A binder for this site has to satisfy nonpolar side chains, exposed backbone groups and charges of both signs on one surface. Covering a polar group strips away its water, a cost best repaid with a well-placed partner. The target is a subunit of a bacterial beta-hydroxyacyl-[acyl-carrier-protein] dehydratase, and the binder is an antibody Fv.

Target sequence: MNSGDTLTLELPKVTRSTLALYAGASGDHNPVHIDIDACTAVGIPDVFAHGMLSMAYLGRLLTNYVAQERIRSYNVRFSAITPVNSTPSCTGTVVKVENGLAHLDLTVTLPDGTVTLQGSAVVTAN

Starting design: VH: QVQLVQSGAEVKKPGASVKVSCKAFGYTFTDDVIHWVRQAPGQGLEWVGWIYPYSGRTNYAQKFQGRVTMTRDTSISTAYMELSRLRSDDTAVYYCARAKGYIPTLSIWGQGTMVTVSS VL: DIQMTQSPSSVSASVGDRVTIACRASESIGWKLNWYQQRPGKAPQLLIYAADVLQSGVPSRFSGSGSGTDFTLTINSLQPEDFATYYCQQDLLAPVTFGGGTKLEIK

Modelled complex:
Amino acid sequence: MNSGDTLTLELPKVTRSTLALYAGASGDHNPVHIDIDACTAVGIPDVFAHGMLSMAYLGRLLTNYVAQERIRSYNVRFSAITPVNSTPSCTGTVVKVENGLAHLDLTVTLPDGTVTLQGSAVVTAN
Amino acid sequence: QVQLVQSGAEVKKPGASVKVSCKAFGYTFTDDVIHWVRQAPGQGLEWVGWIYPYSGRTNYAQKFQGRVTMTRDTSISTAYMELSRLRSDDTAVYYCARAKGYIPTLSIWGQGTMVTVSS
Amino acid sequence: DIQMTQSPSSVSASVGDRVTIACRASESIGWKLNWYQQRPGKAPQLLIYAADVLQSGVPSRFSGSGSGTDFTLTINSLQPEDFATYYCQQDLLAPVTFGGGTKLEIK
Repeated sequence: MNSGDTLTLELPKVTRSTLALYAGASGDHNPVHIDIDACTAVGIPDVFAHGMLSMAYLGRLLTNYVAQERIRSYNVRFSAITPVNSTPSCTGTVVKVENGLAHLDLTVTLPDGTVTLQGSAVVTAN
Repeated sequence: QVQLVQSGAEVKKPGASVKVSCKAFGYTFTDDVIHWVRQAPGQGLEWVGWIYPYSGRTNYAQKFQGRVTMTRDTSISTAYMELSRLRSDDTAVYYCARAKGYIPTLSIWGQGTMVTVSS
Repeated sequence: DIQMTQSPSSVSASVGDRVTIACRASESIGWKLNWYQQRPGKAPQLLIYAADVLQSGVPSRFSGSGSGTDFTLTINSLQPEDFATYYCQQDLLAPVTFGGGTKLEIK
């Protein structure tokens, strides 16, 4: 990996079926991911993705490019929700390579340019 | 290319109603929530409520509950805010604004509609 | 309801100065803080969302920081077009609430 290298992953649409399956698999049954009426009651217009689902997609970006044992650290912060039926895009950029370690900035972005996740990772450079 | 264009200024008497329109251009109207925010002369910003054009669902600030009605016509990509039983302290510029999807991060604003309530 | 308090209410500065504007929430809002710029006679424009993410097309001299209850907008090397009123706004809970504004004036 070299400074300026980019990593990309285009995701399929996050459907209501996707959210239902993830709620079951993860055990996160928070109604805001499932029930439109629960969302409206707290001022949210419709259901949205679990944060952990988006974090998992960004983790897949890394493992598409590097073996899992090369990942030394991985951190994320949520900056916006992912509405149902969104098509997210994951991007990573190698910002520096020092002492055999590549440092990456990571983002998840919606088609309108909204950043939903920001993160960083450190991987062994090769 | 993405813009919100609002109807023109209105002068109303106390007790009347006003209906402000907000026409969307350059994006899929049903994808994003439309917020209404007002600003009295020389004052700050005050949230009125939102409408989600996809479903027609609304949420209103408590202060306006019972006096405001938000609607939309998806065939012409237009949102509406109607405020009834007007009083002098309703004098303000009324903005519509496009949210980033569901979150009230207001990325695109209309030009504003001045509503003046005077006897 | 979450109350948003901005300080100062106004600030005088010169072109090239660095300015900071503070915003405090009455309870923790995590990262759910937006900043808007409103030039005289114009609609507000989004500058920053999620406390520190620049909106597309916003110059890099603008930056946001903070989390929880205390937030800051910083403008490095002020330009003539930056003299405006700035509003913070929380997007954690309805009702949506704004700070009272900070007017940035030329010295």

Every complex described here is a computed model, and every binding outcome is predicted rather than measured. The prefixes H: and L: mark the antibody's heavy and light chains, unprefixed residues belong to the target, and numbering is sequential along each chain. Each step modifies the parent, the best design so far, and is compared with it.

## Step 1: H:Ile103Asp

Does H:Ile103Asp leave the target bound more firmly than the starting design does?

Yes, it is predicted to bind far more firmly. In CDR-H3, the isoleucine rests against target Ala80 and Ile81. Aspartate keeps both contacts and adds a hydrogen bond to the Ile81 backbone. The gain probably comes from giving an exposed backbone NH an acceptor. This variant becomes the parent.

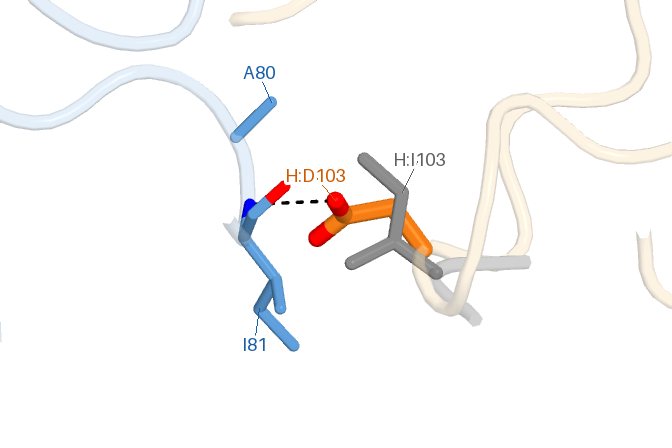
H:Ile103Asp beside Ala80 and Ile81, with the old side chain gray, the new one orange and target residues blue. These views use one predicted model apiece and draw its polar contacts as dashes; a bond that most other predictions lack is treated as absent in the text.

## Step 2: H:Gly101Lys and H:Asp103Gly

Do H:Gly101Lys and H:Asp103Gly together weaken or strengthen the binder's grip?

They greatly weaken the modelled grip. In CDR-H3, H:Gly101 only grazes Pro83, whereas lysine lies against Pro83 and Leu110 and forms a salt bridge with Asp112. The charge conflict between H:Asp32 and Asp112 also disappears. However, H:Gly103 gives up the packing and backbone hydrogen bond that aspartate provides. That loss may outweigh the gains, though neither substitution is tested alone. The parent stays.

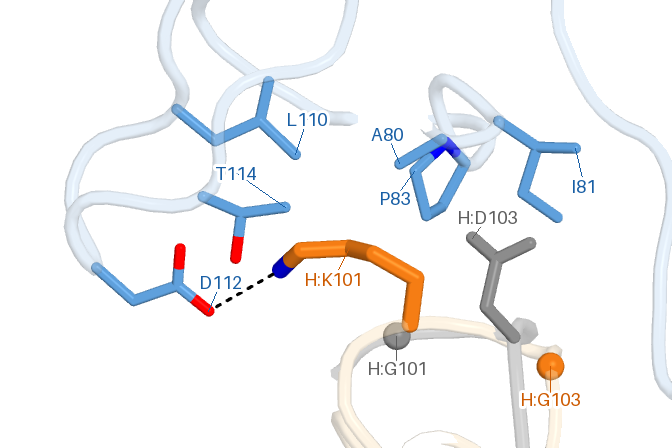
H:Gly101Lys and H:Asp103Gly with target Ala80, Ile81, Pro83, Leu110 and Asp112.

## Step 3: H:Arg57Gln and L:Trp31Leu

Does pairing H:Arg57Gln with L:Trp31Leu tend to improve or spoil binding?

It spoils predicted binding badly. H:Arg57, in CDR-H2, meets a target helix, touching Ile36, forming a salt bridge with Asp37 and hydrogen bonding to Thr40. Neutral glutamine keeps only the Thr40 bond. In CDR-L1, leucine touches Arg77 as tryptophan does. Elsewhere, H:Trp50 loses contact with Ile44, and the L:Ala50 backbone loses its hydrogen bond to Arg77. Either substitution could contribute, and both are dropped.

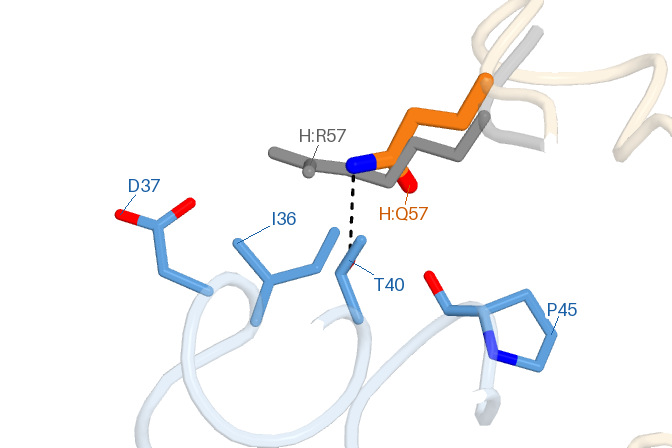
H:Arg57Gln with target Ile36, Asp37, Thr40 and Pro45.

## Step 4: H:Arg57Phe

Is the target held more firmly with H:Arg57Phe?

No, the prediction is for a far looser hold, and arginine stays. The variant cannot be placed reliably on the target, so its contacts are unknown. Phenylalanine has neither a charge for Asp37 nor a hydrogen-bonding group for Thr40, which plausibly explains the decline.

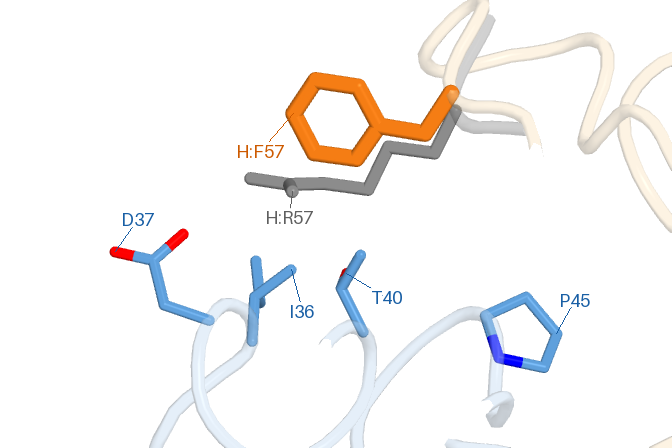
H:Arg57Phe laid onto the parent's pose, near target Ile36, Asp37 and Thr40.

## Step 5: H:Arg57Trp and H:Asp103Met

Is the grip weaker or stronger with H:Arg57Trp and H:Asp103Met?

The computed grip is much weaker, and neither is kept. No trustworthy arrangement of the complex emerges. Chemically, tryptophan cannot reproduce the salt bridge to Asp37, and methionine is a poor acceptor for the Ile81 backbone, but their separate costs are unknown.

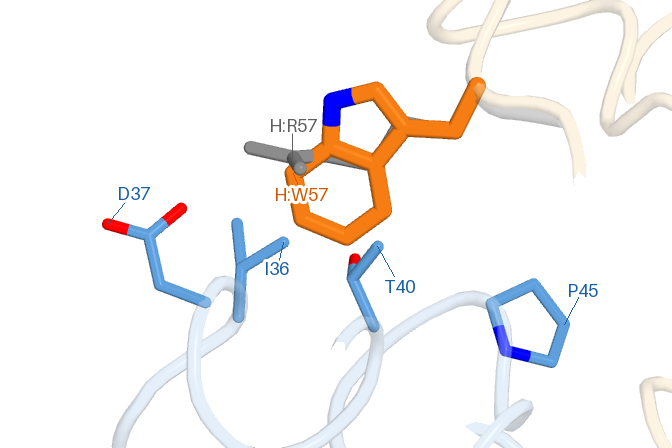
H:Arg57Trp overlaid on the parent's pose, near target Ile36, Asp37 and Thr40.

## Step 6: L:Trp31His

Does L:Trp31His improve or spoil binding?

It seems to do neither in the prediction. Histidine lies against Arg77, as tryptophan does, and adds a hydrogen bond to it. Meanwhile, Arg77 loses its bond to the L:Ala50 backbone, so one interaction may simply replace another. The parent keeps tryptophan.

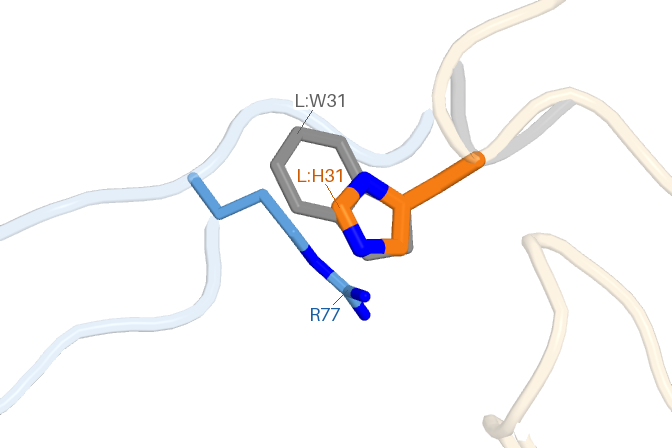
L:Trp31His beside target Arg77.

## Step 7: H:Asp32Tyr

Does H:Asp32Tyr leave the target more firmly bound?

Yes, firmer binding is predicted. This CDR-H1 aspartate sits close to target Asp112, placing two negative charges together. Tyrosine instead rests against Asp112 and hydrogen bonds to it. Exchanging a repelling group for a neutral donor is the likely benefit, and H:Tyr32 joins H:Asp103 in the parent.

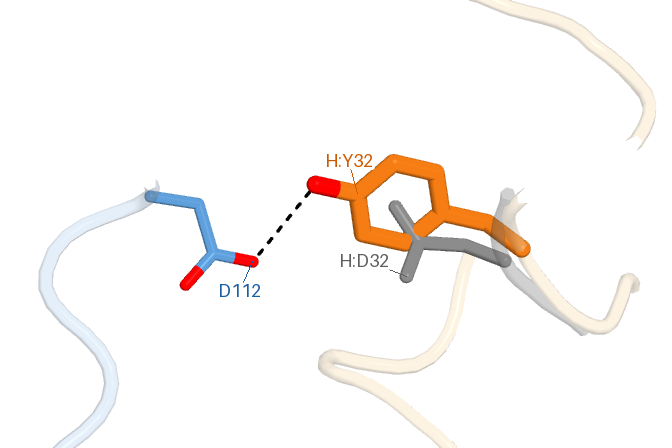
H:Asp32Tyr beside target Asp112.

## Step 8: H:Tyr102Val

Does H:Tyr102Val weaken or strengthen the grip?

It sharply weakens the predicted grip. This CDR-H3 tyrosine contacts Ile44, Pro45, Asp46, Phe48, Ile81 and Pro83, and hydrogen bonds to the Val47 backbone. Valine loses Ile44, Pro83 and that bond, while H:Asp103 loses contact with Ala80. A new hydrogen bond from H:Tyr52 to Asp46 and a salt bridge from H:Arg98 to Asp112 do not compensate. Valine appears too short for this largely nonpolar pocket, and tyrosine stays.

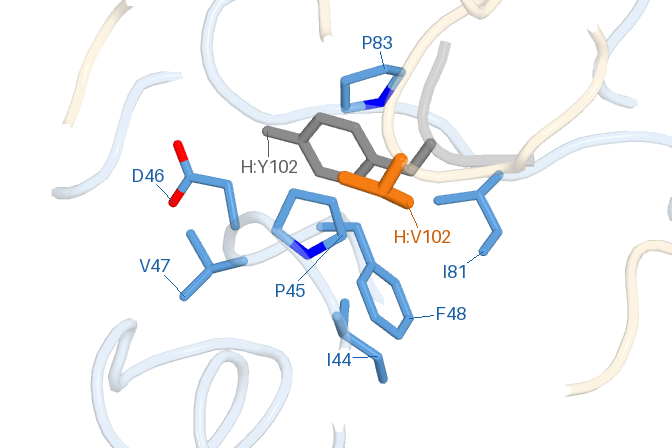
H:Tyr102Val among target Ile44, Pro45, Asp46, Val47, Phe48, Ile81 and Pro83.

## Step 9: L:Ala50Tyr

Does L:Ala50Tyr tend to improve or spoil binding?

It tends to spoil it in the model. In CDR-L2, alanine touches Ser79 and bonds to Arg77 through its own backbone. Tyrosine keeps both interactions, reaches Ala80 and adds a hydrogen bond to the Ser79 backbone. These richer contacts do not explain the decline. Alanine is retained.

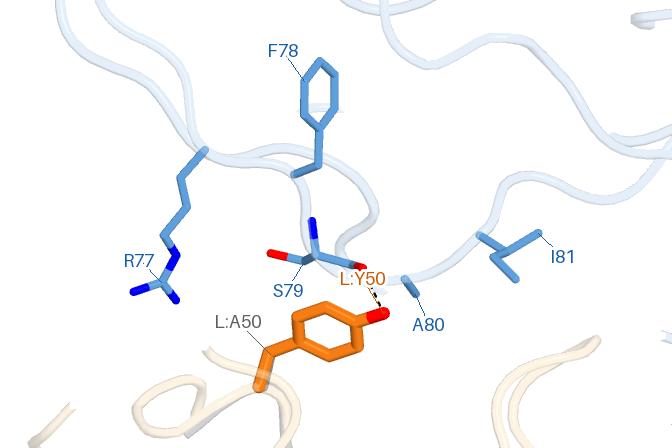
L:Ala50Tyr along the target stretch from Arg77 to Ile81.

## Step 10: H:Arg57His and L:Ala50His

Is the target bound more firmly with H:Arg57His and L:Ala50His?

No, it is expected to be bound less firmly. H:His57 touches Thr40 but lacks arginine's salt bridge, hydrogen bond and Ile36 contact. L:His50 gains Ala80 and a bond to the Ser79 backbone while losing the bond to Arg77, and L:Trp31 shifts from Arg77 to Phe78. With losses on both chains, the blame cannot be assigned. The parent is unchanged.

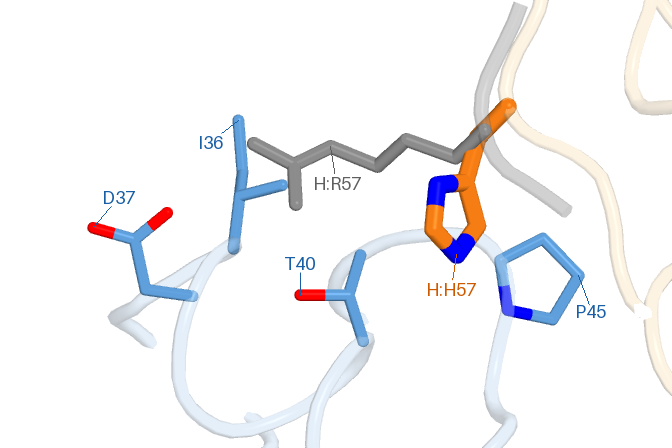
H:Arg57His with target Ile36, Asp37, Thr40 and Pro45.

## Step 11: H:Tyr102His

Does H:Tyr102His loosen or tighten the grip?

It loosens the modelled grip and is set aside. Histidine keeps Pro45, Asp46, Ile81 and Pro83 but loses Ile44 and Phe48. Its hydrogen bond goes to the backbone of Asp46 instead of Val47, and H:Tyr52 also gains a bond to Asp46. As with valine, a smaller side chain seems to fill the pocket incompletely.

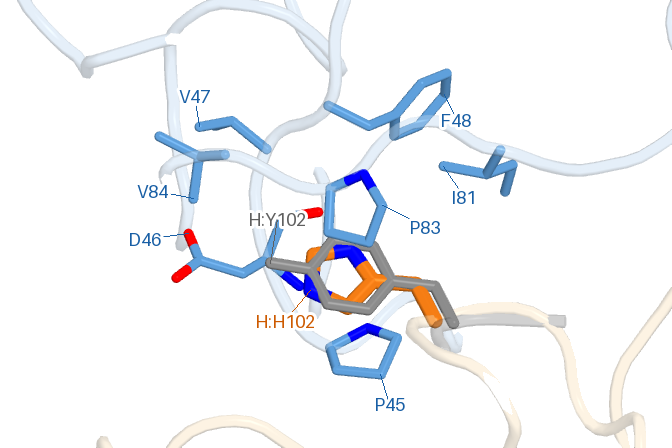
H:Tyr102His among target Pro45, Asp46, Val47, Phe48, Ile81 and Pro83.

## Step 12: L:Tyr49Ile

Is binding improved or spoiled by L:Tyr49Ile?

Predicted binding suffers. This framework tyrosine hydrogen bonds to the Val115 backbone. Isoleucine, shorter and without a hydroxyl, makes no lasting contact with the target, and nearby L:Val53 also loses touch with Val115. The tyrosine probably secures this edge of the interface, and it remains in the parent.

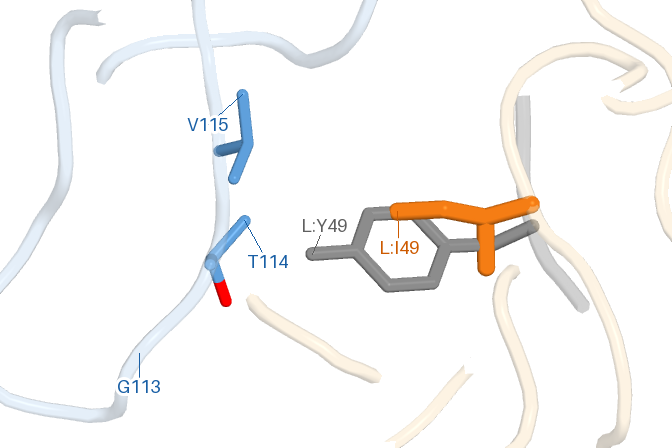
L:Tyr49Ile near target Gly113, Thr114 and Val115.

## Step 13: H:Arg57His and H:Asn59His

Do H:Arg57His and H:Asn59His leave the target more firmly bound?

No, it is predicted to be bound about as firmly. H:His57 again trades arginine's interactions for simple contact with Thr40. Also in CDR-H2, H:Asn59 only brushes Thr40 and Gly43, whereas histidine settles against Gly43. That packing may offset the loss, and the Asp37 salt bridge appears dispensable in this combination. Neither substitution is carried forward.

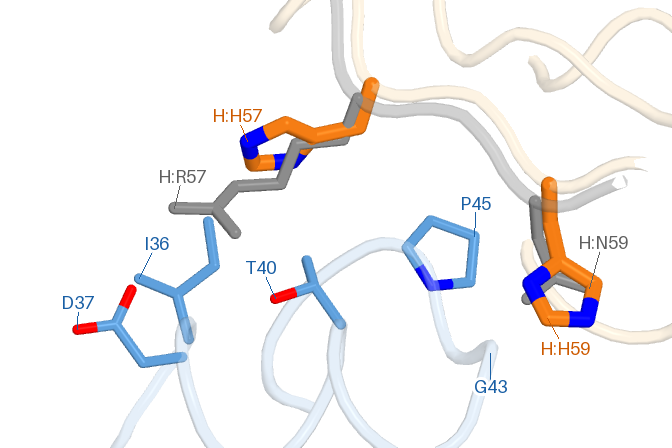
H:Arg57His and H:Asn59His with target Ile36, Asp37, Thr40 and Gly43.

## Step 14: H:Trp50Ile and H:Lys100Thr

Do H:Trp50Ile and H:Lys100Thr weaken or strengthen the grip?

They weaken the computed grip severely, so the parent stands. H:Trp50, in CDR-H2, covers Gly43, Ile44 and Pro45 and hydrogen bonds to the Gly43 backbone, while H:Lys100, in CDR-H3, lies against Thr114. The shorter replacements may fail to reach these partners, but the variant has no dependable binding geometry and the two effects cannot be separated.

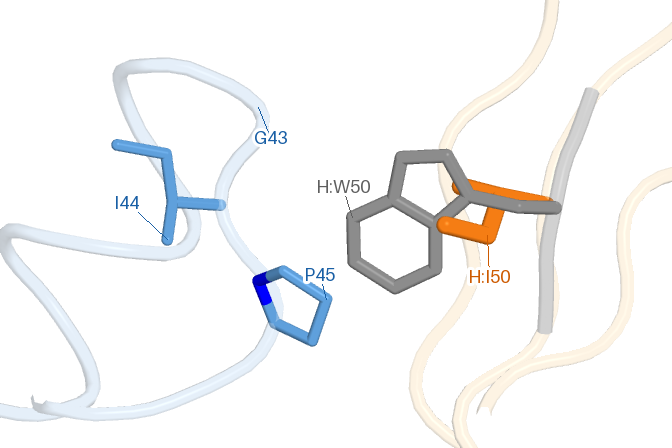
H:Trp50Ile superimposed on the parent's pose, beside target Gly43, Ile44 and Pro45.

## Step 15: L:Trp31His and L:Val53Ile

Does combining L:Trp31His with L:Val53Ile improve or spoil binding?

It improves predicted binding, and both enter the parent. Histidine again keeps contact with Arg77 and adds a hydrogen bond, this time without costing L:Ala50 its own. In CDR-L2, isoleucine retains valine's contact with Val115 and, one carbon larger, also reaches Gln118. Since L:Trp31His alone makes little difference in step 6, the isoleucine or the pairing probably matters, but L:Val53Ile is not tested separately.

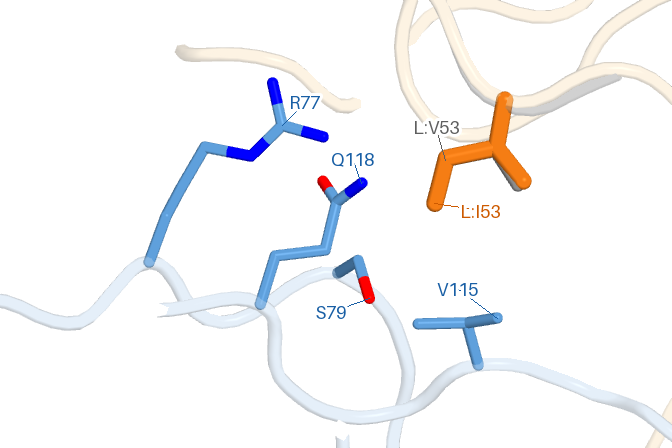
L:Val53Ile with target Arg77, Ser79, Val115 and Gln118.

## Step 16: H:Thr105Ile

Is the target held more firmly with H:Thr105Ile?

No, the modelled hold is essentially the same. This CDR-H3 threonine has no consistent contact with the target, and isoleucine merely skims Ala80, probably burying too little surface to matter. Threonine stays.

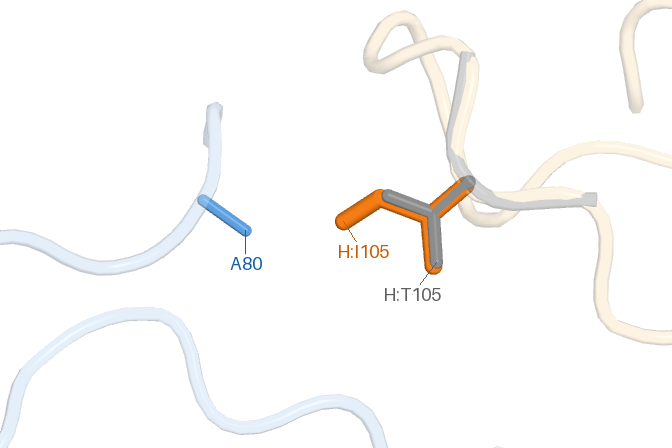
H:Thr105Ile near target Ala80.

## The resulting design

The best design is the one from step 15, carrying H:Asp32Tyr, H:Ile103Asp, L:Trp31His and L:Val53Ile. It is predicted to bind far better than the start, and its interface is modelled with confidence.

Final design: VH: QVQLVQSGAEVKKPGASVKVSCKAFGYTFTDYVIHWVRQAPGQGLEWVGWIYPYSGRTNYAQKFQGRVTMTRDTSISTAYMELSRLRSDDTAVYYCARAKGYDPTLSIWGQGTMVTVSS VL: DIQMTQSPSSVSASVGDRVTIACRASESIGHKLNWYQQRPGKAPQLLIYAADILQSGVPSRFSGSGSGTDFTLTINSLQPEDFATYYCQQDLLAPVTFGGGTKLEIK

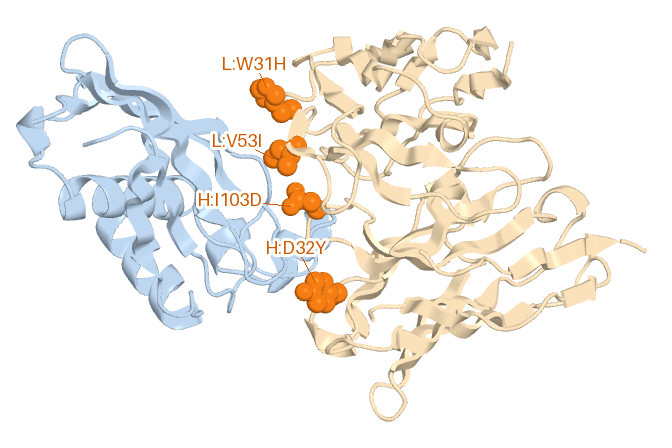
The whole final complex, with the target pale blue, the binder pale orange and side chains that differ from the start as orange spheres.

## What this target wants

The predictions favor large aromatic side chains around Ile44 and Pro45. H:Tyr102 packs most extensively, although its Val47 hydrogen bond is absent from the final model. H:Trp50, H:Tyr52 and H:Val33 also cover Pro45, but their individual contributions are untested.

Around this core, they favor matched polar partners: an acceptor at H:103 for the Ile81 backbone, a neutral donor at H:32 for Asp112, and tyrosine at L:49 for the Val115 backbone. Arginine suits H:57, facing Asp37 and Thr40, though histidines at both H:57 and H:59 do about as well. On the light chain, L:His31 together with L:Ile53 is preferred, with L:Asp52 retaining its salt bridge to Arg77.

The predictions argue against a negative charge at H:32, a smaller side chain at H:102, phenylalanine at H:57 and isoleucine at L:49. They also prefer alanine to tyrosine at L:50, where additional contacts come with weaker predicted binding.